# A minibinder for the molybdopterin synthase sulfur carrier subunit

A surface that mixes hydrophobic and charged groups poses a double problem: a binder must cover the nonpolar atoms while leaving each charge either a partner or access to water. The molybdopterin synthase sulfur carrier subunit from Agaricomycotina presents such a site, with aromatic, aliphatic and methionine side chains on its strands and acidic residues nearby. All structures and binding outcomes described here are computed, and none is measured.

Target sequence: MKPITVLYFASIRTHLGIEQESFPAPSTLSKVKAEIVSRHPDDKTKSILEGCMWSVGDEMADEDEDGDKEIKGGVVVAVIPPVSGG

Starting minibinder, 91 residues: SVAARFQAQAEEVIADFPPHMREQGREVVRVMREKVREAAEEAGEEGMSAAARRRLLKMGMRALMRFHKKFRDGEEVDPVEYRAFMDELRQ

The binder meets the site with helices 1 and 3. Each candidate carries one substitution and is compared with the parent, the best design up to that point.

1. Met65→Gln changes a helix 3 residue that rests against target Phe9 and Ile80. The predicted effect on affinity is severely detrimental. No reliable bound arrangement emerges, probably because an amide, though similar to methionine in size, is costly to bury against nonpolar side chains.

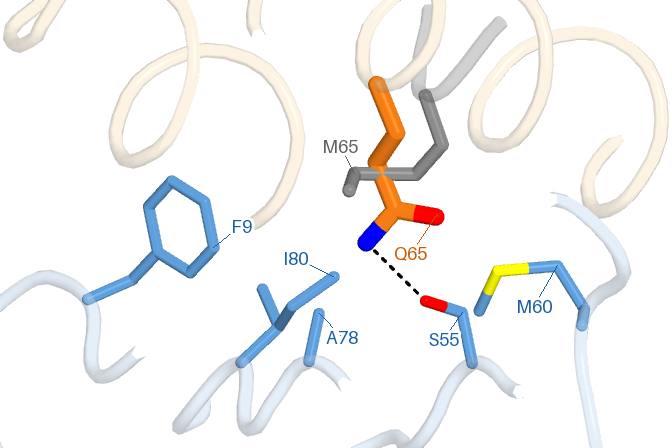
Binder Met65→Gln, with the old side chain gray, the new one orange, and target residues, including Phe9 and Ile80, blue. Here and below, any dashes link polar atoms that lie close in one sampled model; a bond that most other predictions lack is treated as absent in the text.

2. Ala39→Glu falls in helix 2, where the alanine has no persistent contact with the target. With glutamate in place, the binder is predicted to roughly match the parent, and the substitution is not kept. Glu39 is also out of contact, which likely explains the tolerance despite some shifted contacts elsewhere.

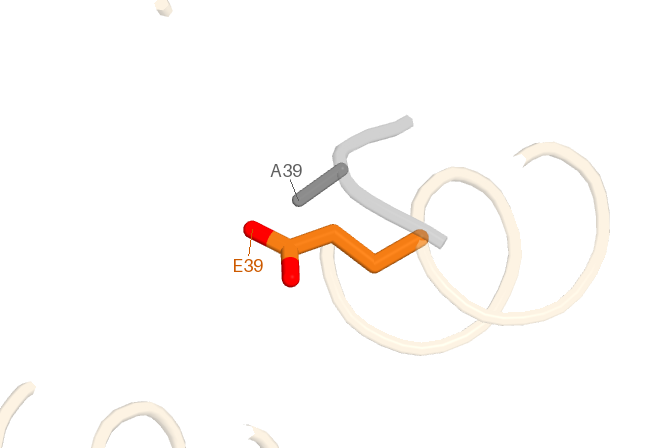
Binder Ala39→Glu, with no target residue near enough to show.

3. Glu12→Asp shortens a helix 1 side chain lying against target Ala10. The substitution strengthens modelled binding, and this candidate becomes the parent. Asp12 keeps the same charge and the same neighbour, so the contacts do not explain the gain.

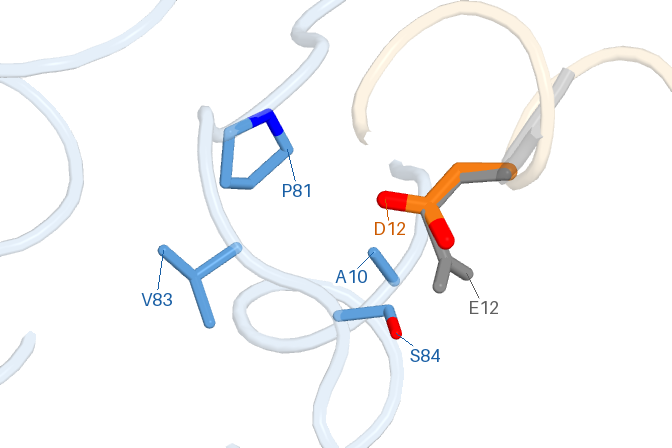
Binder Glu12→Asp beside target Ala10, Pro81, Val83 and Ser84.

4. Val13→Leu enlarges a helix 1 residue that touches target Phe9 and Ile80. The prediction is greatly reduced binding. The candidate cannot be placed on the target with confidence. Since both residues are hydrophobic, the likely fault is shape, with leucine too long for the space valine occupies.

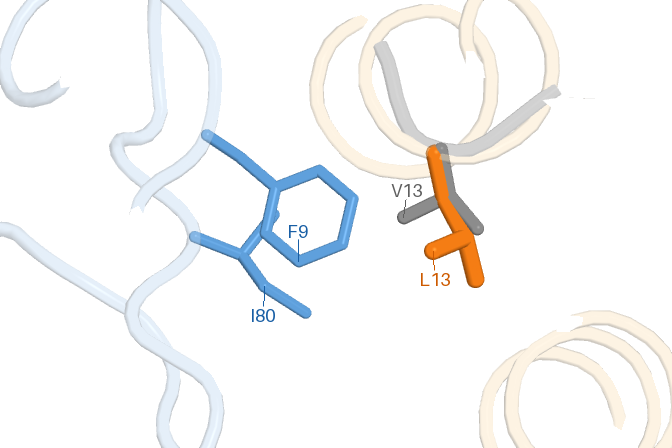
Binder Val13→Leu, laid onto the parent's pose, with target Phe9 and Ile80.

5. Lys58→His replaces a helix 3 lysine that forms a salt bridge with target Asp62. The expected effect on affinity is detrimental. His58 lies against target Met60 instead, while binder Arg62 and Lys69 lose their polar links to target Asp58. Shorter and mostly uncharged, histidine is presumably a poor partner for this acidic stretch.

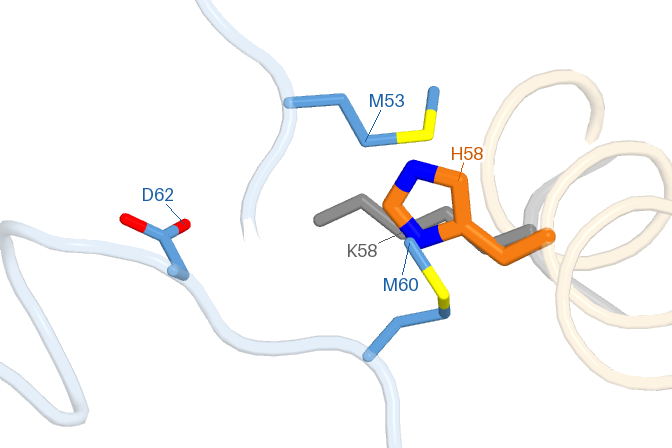
Binder Lys58→His near target Met53, Met60 and Asp62.

6. Leu56→Lys puts a charge at a helix 3 position that makes no lasting target contact. With lysine in place, the binder is predicted to fall far short of the parent. No dependable complex is found. Interface contacts offer no explanation, but the leucine may support the binder's own fold.

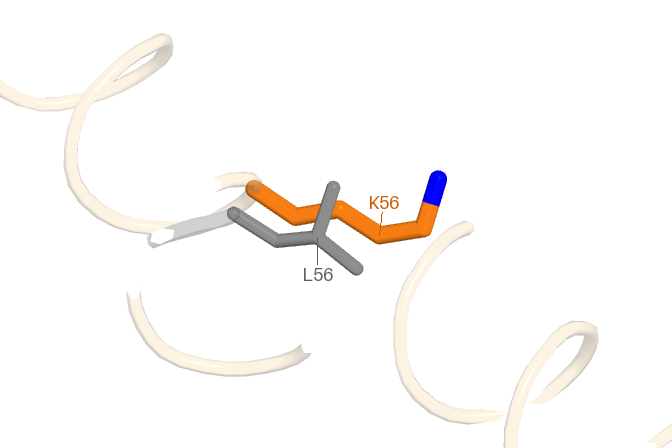
Binder Leu56→Lys, with no target residue within drawing range.

7. Arg62→His alters a helix 3 arginine that lies along target Glu59, pairs with its charge and hydrogen-bonds to the backbone of target Asp58. The substitution sharply weakens computed binding. The binding mode becomes uncertain, plausibly because histidine has neither the reach nor the steady positive charge those interactions require.

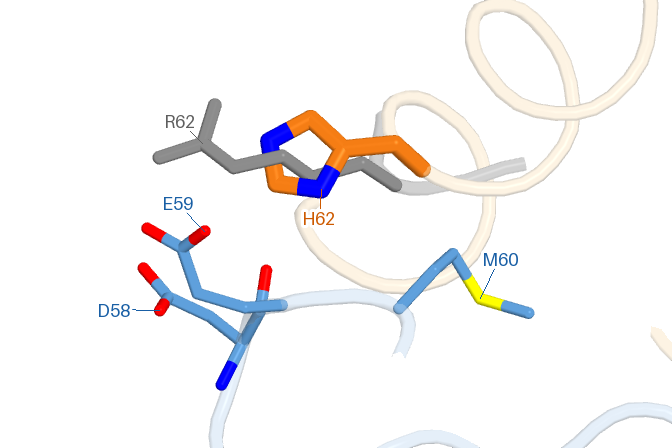
Binder Arg62→His with target Asp58, Glu59 and Met60.

8. Arg72→Gln, farther along helix 3, replaces a side chain that touches target Leu7 and hydrogen-bonds to target Gln20. The prediction is a large loss of binding. No well-defined pose results. Glutamine can form hydrogen bonds too, but it may be too short to reach these partners.

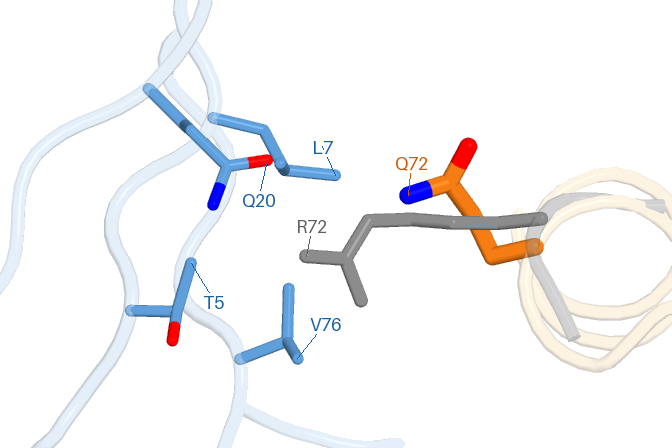
Binder Arg72→Gln, laid onto the parent's pose, near target Leu7, Gln20 and Val76.

9. Ala8→Trp places a large ring on helix 1, where the parent's alanine has no consistent target contact. The modelled effect on affinity is unfavorable. Trp8 reaches target Val83, but binder Gln9 moves its hydrogen bond from the backbone of target Ile80 to that of Pro81 and leaves target Met53, while binder Val13 leaves target Ile80. The ring may displace the helix at a cost that the new contacts do not repay.

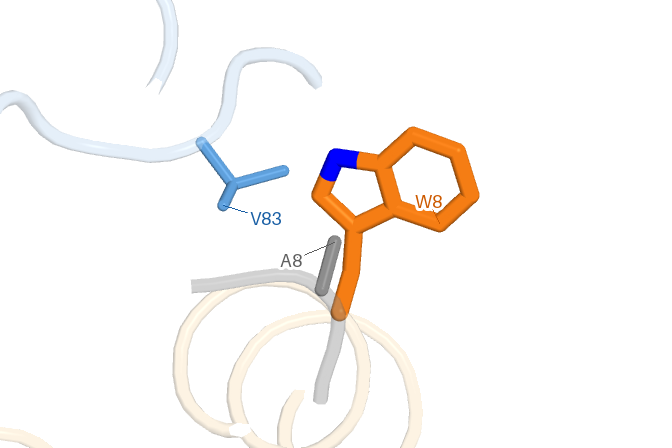
Binder Ala8→Trp beside target Val83, with the parent laid onto the candidate's pose.

10. Met65→Ser puts a small hydroxyl side chain in place of the helix 3 methionine that covers target Phe9 and Ile80. With serine in place, the binder is expected to underperform the parent by a wide margin. As with glutamine, no trustworthy pose is found. Both polar replacements fare badly despite their different lengths, suggesting a need for nonpolar bulk.

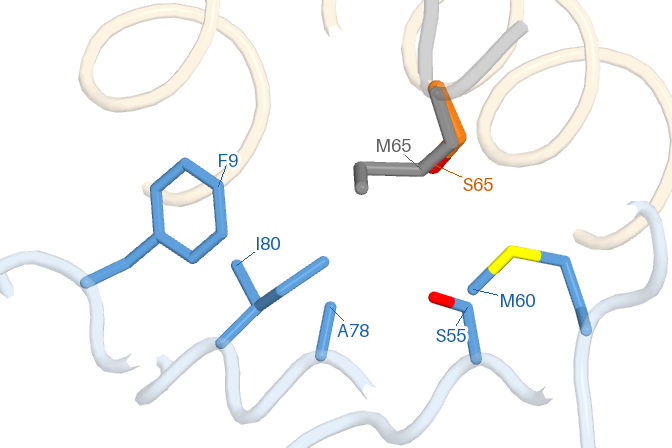
Binder Met65→Ser, laid onto the parent's pose, with target Phe9, Ala78 and Ile80.

11. Met61→Arg changes a helix 3 residue nestled among target Met53, Met60 and Ile80. The substitution greatly weakens predicted binding. The model settles on no convincing complex, probably because a guanidinium group would have to shed water in hydrophobic surroundings.

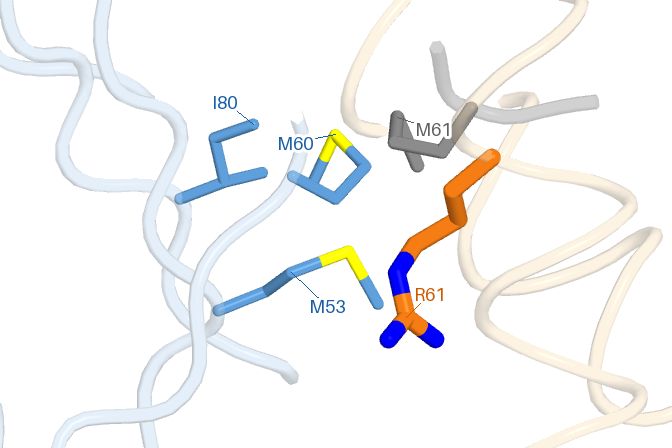
Binder Met61→Arg, laid onto the parent's pose, among target Met53, Met60 and Ile80.

12. Arg62→Trp exchanges the helix 3 partner of target Glu59 and the Asp58 backbone for an indole. The prediction is much poorer binding. The candidate has no reliable placement, which suggests that bulk and a hydrogen-bond donor cannot stand in for a flexible cation.

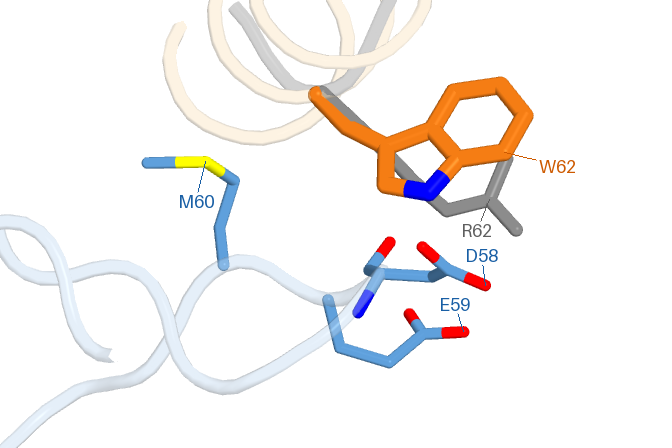
Binder Arg62→Trp, laid onto the parent's pose, beside target Asp58, Glu59 and Met60.

13. Arg5→Leu, early in helix 1, replaces an arginine that leans on target Pro82. The predicted effect on affinity is beneficial, and the candidate, which retains Asp12, becomes the parent. Leu5 only grazes target Val83. Binder Asp16 gains a hydrogen bond to the backbone of target Ala10 and closer contact with target Arg13. The Gln9 hydrogen-bond switch and the lost Val13 contact seen with Trp8 recur, so neither alone decides the outcome. Leucine may suit this nonpolar loop better, though its slight contact leaves the cause uncertain.

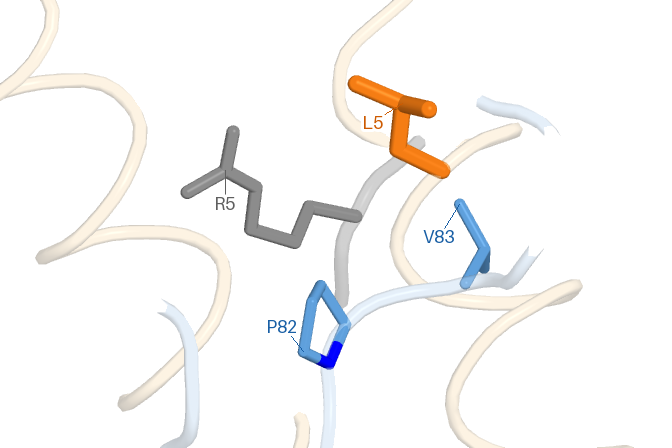
Binder Arg5→Leu next to target Pro82 and Val83.

14. Lys69→Leu removes a charge from helix 3, at a position touching target Val76 in the current parent. With leucine in place, the binder is predicted to outbind the parent by a wide margin, and it becomes the new parent. Leu69 fits against target Gly57, Asp58 and Val76, while binder Arg66 now meets target Asp58 and binder Gln9 meets target Val83. A branched hydrocarbon probably covers this patch more snugly, with no charge to desolvate.

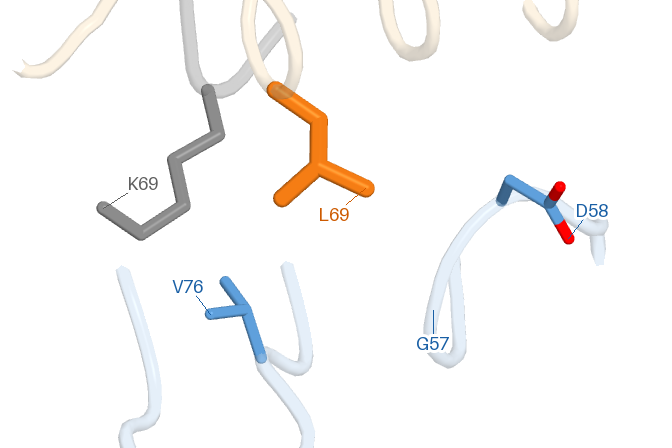
Binder Lys69→Leu with target Gly57, Asp58 and Val76.

15. Leu57→Ile moves the branch point of a helix 3 side chain that just brushes target Met53. The substitution leaves computed binding about as it is and is not carried forward. Ile57 and binder Arg54 both settle against target Met53, but this extra packing apparently adds little.

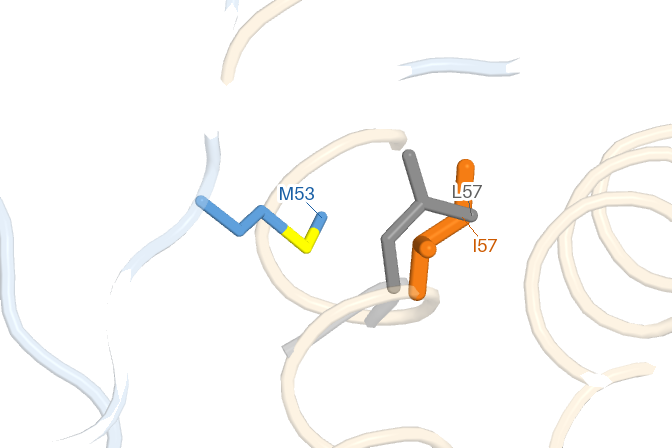
Binder Leu57→Ile beside target Met53.

16. Arg62→Phe replaces the helix 3 arginine, which now forms a salt bridge with target Glu59 and touches target Met60. The prediction is a steep drop in binding. Phe62 keeps the methionine contact but loses the ion pair. Together with the histidine and tryptophan results, this points to charge as the likely requirement.

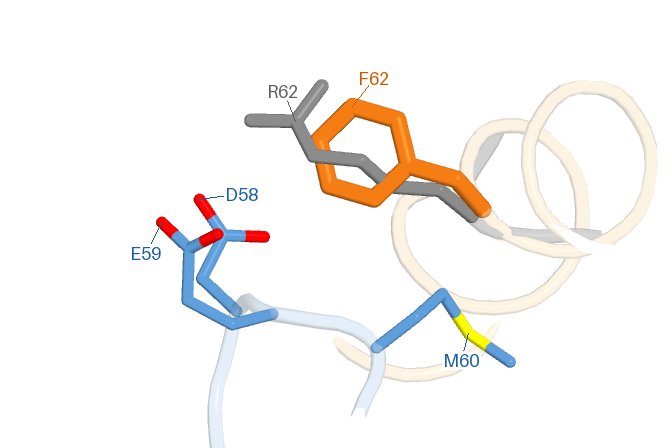
Binder Arg62→Phe near target Asp58, Glu59 and Met60.

The best design overall is candidate 14, which combines Arg5→Leu, Glu12→Asp and Lys69→Leu. It is predicted to bind far better than the starting design, through a confidently modelled interface.

Final sequence: SVAALFQAQAEDVIADFPPHMREQGREVVRVMREKVREAAEEAGEEGMSAAARRRLLKMGMRALMRFHLKFRDGEEVDPVEYRAFMDELRQ

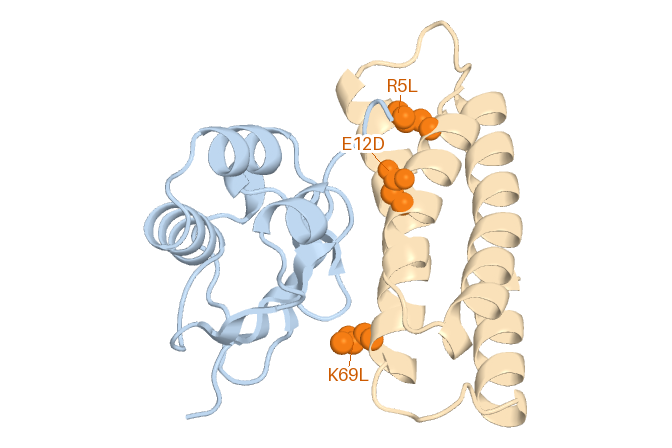
The final complex, with the target pale blue, the binder pale orange and the side chains that differ from the start as orange spheres.

The predictions favor a hydrophobic centre on binder helix 3: Met61 against target Met53, Met60 and Ile80, Met65 against target Phe9 and Ile80, and Leu69 over target Gly57, Asp58 and Val76. Around it they favor long cationic side chains, with binder Lys58 pairing with target Asp62, binder Arg62 pairing with target Glu59, and binder Arg72 reaching target Leu7.

On binder helix 1, they prefer leucine to arginine at position 5, and the compact Ala8, Asp12 and Val13 to the larger alternatives examined. Binder Gln9 and Asp16 hydrogen-bond to the target backbone in the model, although neither is tested by substitution. The changes to avoid in the binder, as predicted, are polar or charged groups in place of the central methionines, rings in place of the salt-bridging residues, a shorter neutral residue at 72, added bulk at 8 or 13, and lysine at 56, even though that position lies outside the interface.